Q: What is the target?

A: A bacterial bacteriocin-protection protein, or possibly one domain of it. The site combines helical surfaces with nearby loops.

Q: The target sequence is: MSGQLPGGAVHQLPADLREGLLECPAAVTAWLDITPLARNEFICWVEDAKQQATREHRIRRTREELEEGKRRPCCWPGCKHRERNGR

The starting nanobody, numbered sequentially along its chain, is: QVQLVESGGGMVQPGGSLRLSCAASGFTVSDYALSWVRRAPGKGPEWVSTIAGDGGETSYADSVKGRFTISRDNAKNTLYLQMNSLKPEDTALYYCTALRIYYSGGYSGIIHYWGQGTQVTVSS

Modelled complex:
Amino acid sequence: MSGQLPGGAVHQLPADLREGLLECPAAVTAWLDITPLARNEFICWVEDAKQQATREHRIRRTREELEEGKRRPCCWPGCKHRERNGR
Amino acid sequence: QVQLVESGGGMVQPGGSLRLSCAASGFTVSDYALSWVRRAPGKGPEWVSTIAGDGGETSYADSVKGRFTISRDNAKNTLYLQMNSLKPEDTALYYCTALRIYYSGGYSGIIHYWGQGTQVTVSS
């Protein structure tokens, strides 16, 4: 609990993404300001990577997209680990 | 004209307390996520604390949790940071920031304002 940024609706925030966010205070502030559903989409996207290099790229892109005001990863069709109603 | 003006910094001994203030003008703080960010000598920026825009939910970095309290007074358009049990490691320039995600005409982006900072020095 202590020291953990919040996760998504169904996914917990993995340590490597947390560390990537903490490198940039603007990204942290944006992460805290978006909804649990929005956070869940970024987490699910990062965890869906099959290669470590792709995962590291998605972590960097998450930080960059948050700084651009995005609330979900570009071209991501959505997390399939929760109900389809998106609520 | 948008401004964030920090005040309340100074020199204190370890274990002491300070209260930082950040006065906003040119925008309404209630629409923004408000944060304190600090920069120690020779280091990059470190997130300290955030208070959410509409809900008032607070979050803290591990290094300050239990010692620092963020708050806002929307009627005075002001953000605060109460800092207790100060340590030499807390020595830094403390910045007030305001961030809002906007969505207009097919564009999205961030409005992100920074103050000039107020110096906090903790030394014996």

How should I read the comparisons?

A: The structures and binding effects, however plausible, are computed rather than measured. Each candidate makes swaps in the template, the best binder so far, and is judged against it.

Q: What does G109S/I110T do in CDR3?

A: G109 shares a backbone hydrogen bond with target E68, and I110 rests against target E67 and G69. The pair is strongly disfavored by the calculation, with no reliable pose. The loop may need glycine's flexibility, a hydrophobic neighbor, or both.

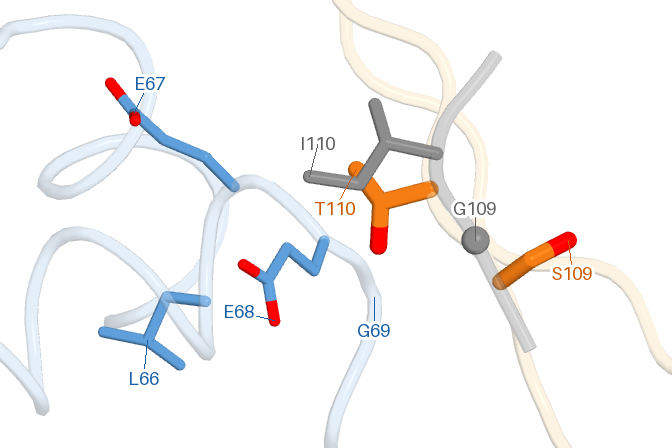
G109S/I110T near target L66, E67, E68 and G69, with old side chains gray, new ones orange and target residues blue. These views use one predicted model apiece and draw its polar contacts as dashes; the description keeps to bonds found in a majority of the models.

Q: And A33L/I110N?

A: Binder A33, in CDR1, touches target D33, while I110 meets target E67 and G69. Predicted binding is far weaker, and the binder cannot be placed confidently. Leucine may crowd the aspartate, or polar asparagine may replace isoleucine poorly.

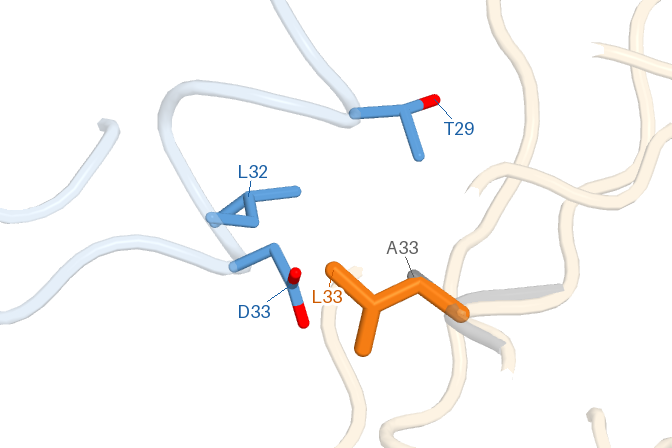
A33L laid onto the template's pose, near target T29, L32 and D33.

Q: What about S59Y/S108T?

A: S59 in CDR2 contacts target L32, and S108 in CDR3 hydrogen-bonds to target K70. The swaps are predicted to stabilize the complex, so both enter the template. Y59 spans target P6 and L32, while T108 bonds to the backbone of target E68 and lies against G69. An aromatic ring plausibly covers the nonpolar proline and leucine better than serine does, though either swap could supply the gain.

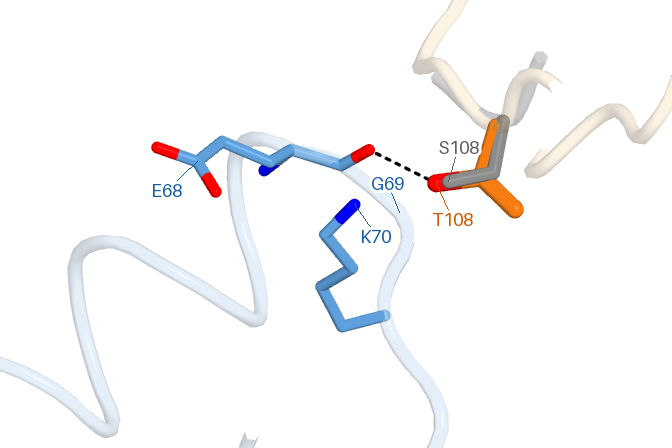
S108T near target E68, G69 and K70.

Q: How does T58V/T108K fare?

A: T58 in CDR2 only grazes target M1, whereas T108 holds target E68 and G69. This is computed to be unfavorable. V58 brushes target S2, and K108 scarcely reaches E68. Losing threonine's short-range hydrogen bond is the likelier cost.

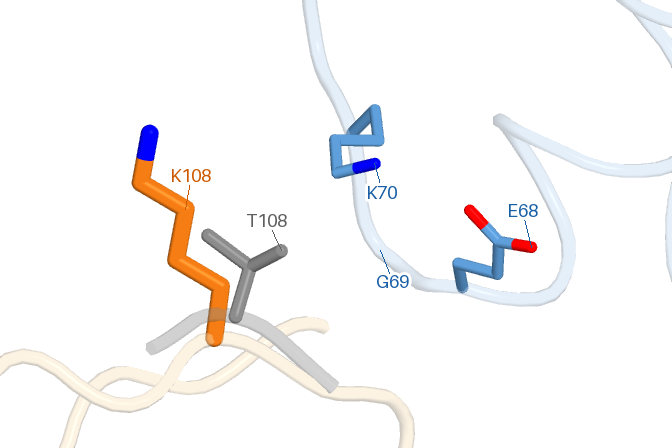
T108K near target E68, G69 and K70.

Q: What happens with G53D/I110V?

A: G53 in CDR2 has no steady partner, and I110 contacts target E67. The candidate is predicted to destabilize the complex greatly, leaving no trustworthy pose. The added negative charge may suit this partly acidic site poorly, but its effect cannot be separated here from shortening I110.

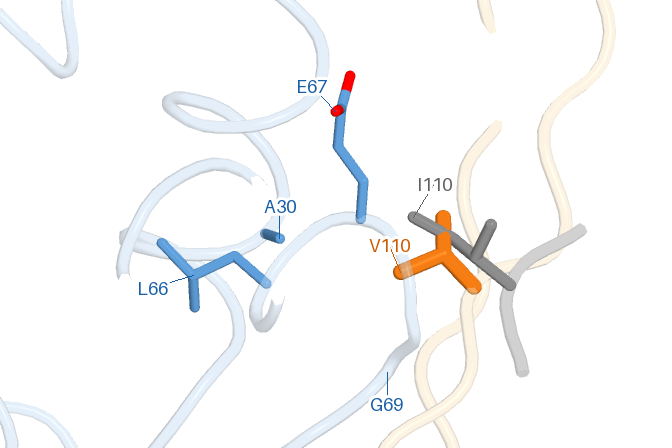
I110V laid onto the template's pose, near target A30, L66, E67 and G69.

Q: And Y59S/G109S?

A: Y59 covers target P6 and L32, and G109 bonds to the backbone of target E68. Predicted binding is much weaker, and no dependable pose emerges. Removing the ring probably sacrifices packing, and serine at 109 again accompanies a large loss.

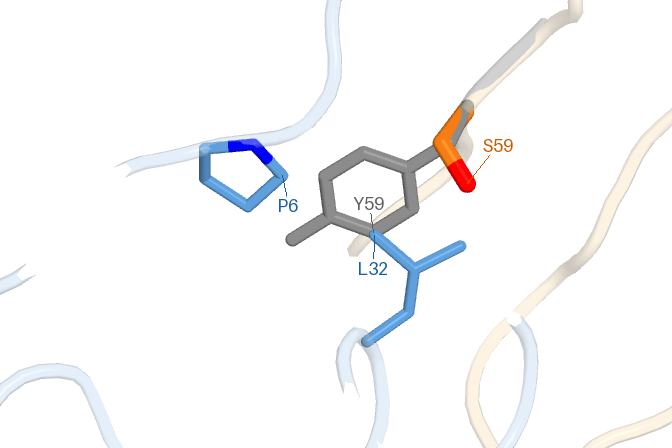
Y59S laid onto the template's pose, near target P6 and L32.

Q: What about two aromatics in CDR3, I101Y/I110Y?

A: I101 touches target G69, and I110 target E67. Predicted binding is about the same, so the template stays. Y101 contacts target A30, I34 and G69 and bonds to the L66 backbone. Y110 lies along target E67 through G69, bonding to the E67 backbone. Binder L99 loses target A26, however, which may offset these additions.

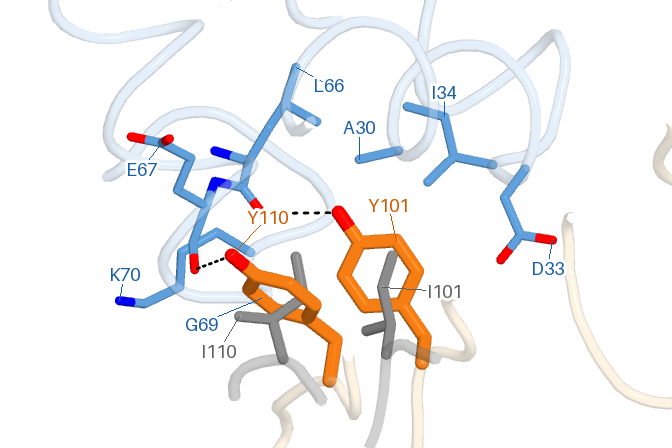
I101Y/I110Y near target A30, D33, I34, L66, E67 and G69.

Q: How does G53R/I101V compare?

A: G53 still lacks a partner, and I101 meets target G69. This candidate is favored by the calculation and becomes the template. R53 forms a salt bridge with target D33. V101 contacts target A30, D33, I34 and G69, with a backbone hydrogen bond to D33. Binder K65 and Y103 also pick up target G3 and R71, respectively. Charge pairing is an attractive explanation and fits the G53D result, although neither swap is isolated.

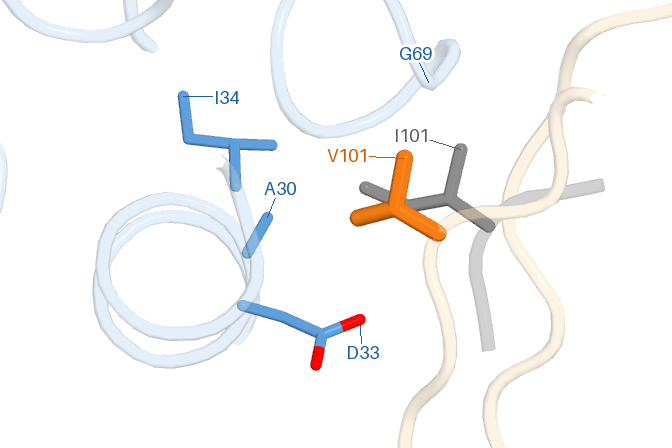
I101V near target A30, D33, I34 and G69.

Q: What does L99M/G109T do?

A: L99 in CDR3 sits against target A26, T29 and A30, while G109 now only skims E68 and G69. The result is computed to be highly unfavorable. M99 keeps leucine's partners, and T109 grazes target G69. Binder I110 gains target L66 and G69, but binder S35 loses its hydrogen bond to T29, and V101 loses G69. Branched threonine may distort a loop that relies on glycine.

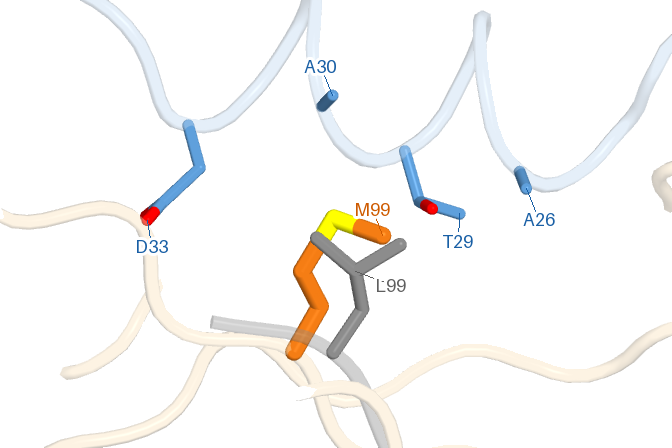
L99M near target A26, T29, A30 and D33.

Q: And L99N/G109S?

A: Again, L99 covers target A26, T29 and A30, and G109 lightly touches E68 and G69. Predicted binding is far weaker, without a credible pose. Asparagine probably suits this largely nonpolar helical patch poorly, and losing glycine may compound that.

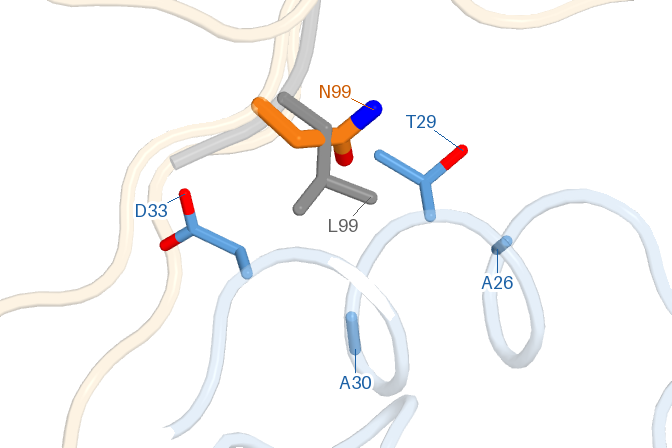
L99N near target A26, T29, A30 and D33.

Q: What about V101I/Y107S?

A: V101 contacts target A30, D33, I34 and G69, while Y107, also in CDR3, has no lasting contact. Predicted binding is stronger, and both swaps carry forward. I101 keeps only A30 and G69, and S107 has no steady partner. Framework D62 gains packing and a backbone hydrogen bond with target Q4, and T108 bonds to the backbone of target G69, though binder K65 and Y103 lose their contacts. The swapped residues' own contacts do not explain the gain, which may be indirect.

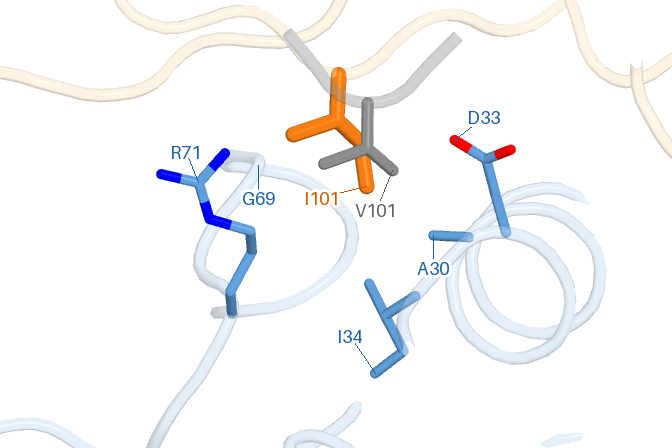
V101I near target A30, D33, I34, G69 and R71.

Q: How does R53H/L99S fare?

A: R53 pairs with target D33, and L99 rests on target A26, T29 and A30. The swaps are heavily disfavored by the calculation, and the pose is unresolved. Short, mostly neutral histidine probably forfeits the salt bridge, while serine would leave the helix poorly covered.

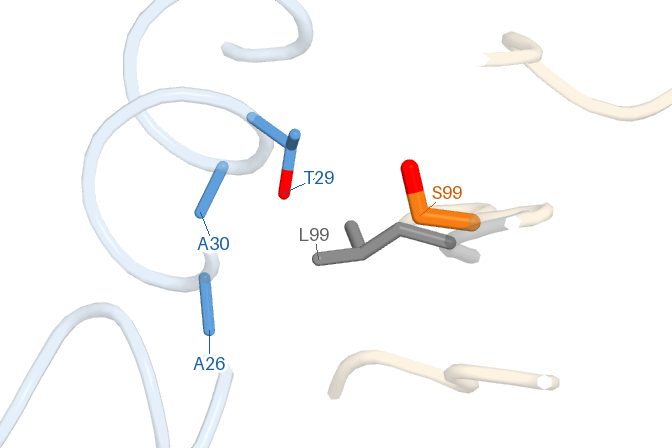
L99S near target A26, T29 and A30.

Q: And R53K/T58P?

A: R53 has its salt bridge to target D33, and T58 has no steady partner. This pair is predicted to destabilize the complex. K53 makes no lasting contact, P58 brushes target S2, and binder D62 loses its hydrogen bond to Q4. Arginine's reach and forked tip may matter beyond its charge, or proline may strain CDR2.

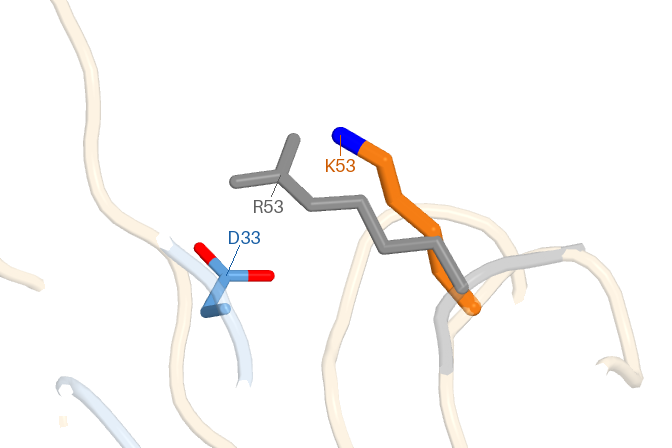
R53K near target D33.

Q: What happens with T58Q/Y59W?

A: T58 is unengaged, and Y59 spans target P6 and L32. The calculation is essentially indifferent, so the template stands. Q58 remains unengaged, W59 contacts only L32, and binder D62 and T108 lose their bonds to target Q4 and G69. Another aromatic seems acceptable at 59, with no evident benefit from extra size.

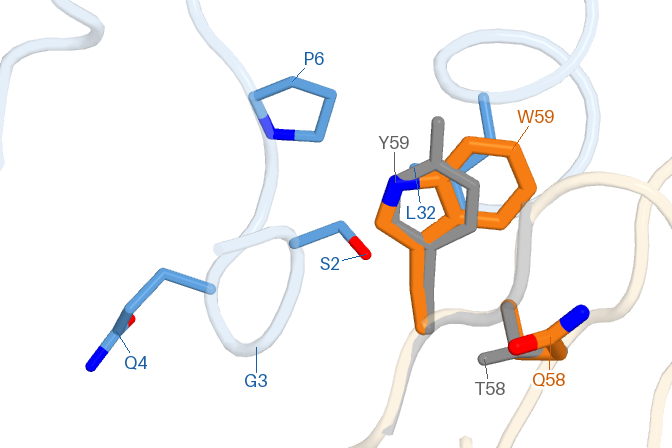
T58Q/Y59W near target S2, G3, Q4, P6 and L32.

Q: What about I101L/I110V?

A: I101 contacts target A30 and G69, and I110 target E67 and E68. Predicted binding is little changed, and neither swap is kept. Both new residues touch their surroundings only lightly, suggesting tolerance for similar hydrophobic side chains. That points toward G53D as the main liability in G53D/I110V.

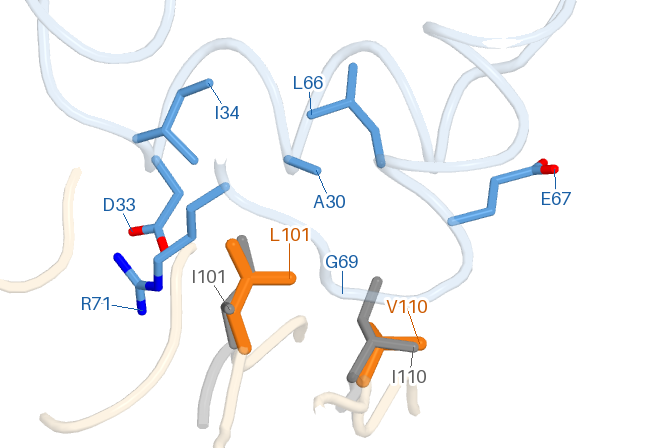
I101L/I110V near target A30, D33, I34, L66, E67 and G69.

Q: And L99P/I101V?

A: L99 lies against target A26, T29 and A30, and I101 against A30 and G69. The combination is computed to be very unfavorable. The pose shifts, with P99 meeting target T29 and D33 and V101 grazing G69 and R71. Binder A33, S35 and R53 gain contacts, but D62 and T108 lose their hydrogen bonds. Since valine at 101 appears in an earlier template, proline's constrained backbone is the likelier cause.

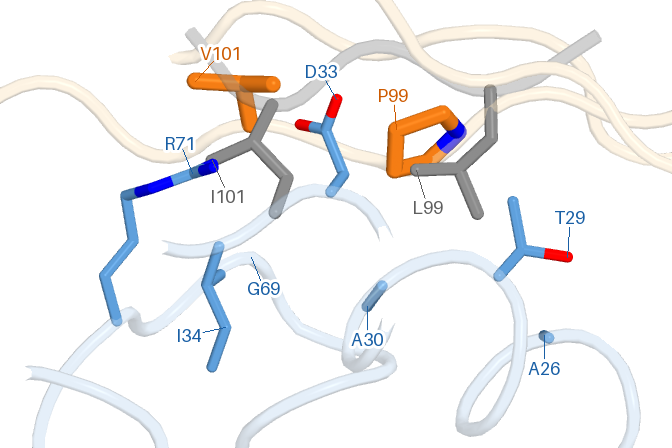
L99P/I101V near target A26, T29, A30, D33, G69 and R71.

Q: Which design is best overall?

A: The one carrying G53R/S59Y/Y107S/S108T. Its predicted binding is far stronger than the start's, with moderate confidence in the interface.

Its sequence is: QVQLVESGGGMVQPGGSLRLSCAASGFTVSDYALSWVRRAPGKGPEWVSTIARDGGETYYADSVKGRFTISRDNAKNTLYLQMNSLKPEDTALYYCTALRIYYSGGSTGIIHYWGQGTQVTVSS

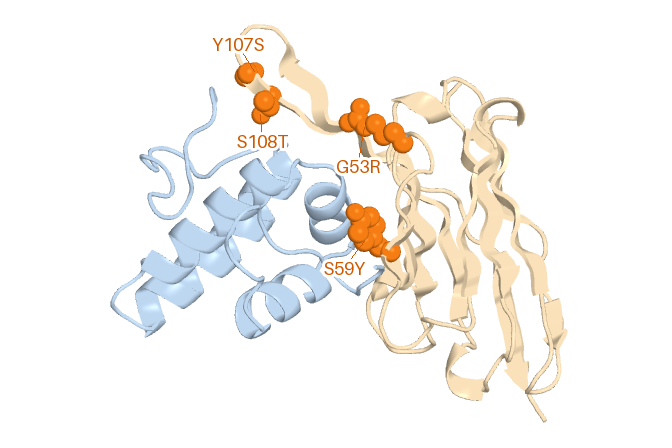
The whole final complex, with the target pale blue, the binder pale orange and side chains that differ from the start as orange spheres.

Q: What does this target want from a binder?

A: The predictions favor arginine at binder position 53 for target D33, an aromatic at 59 over target L32, and leucine at 99 against target A26, T29 and A30. Beside target E67 through G69, they favor threonine at 108 and glycine at 109, while 101 and 110 accept several hydrophobic or aromatic side chains. Serine suffices at 107. Unchanged framework W47 covers target L5, L22, P25, V28 and L32, with binder V37 and P45 also on P25, and binder S35 bonding to T29.

The calculation argues against an acid at 53, small polar residues or proline at 99, lysine at 108, replacing G109, and small polar residues at 110. Because the swaps come in pairs, these individual preferences remain inferences.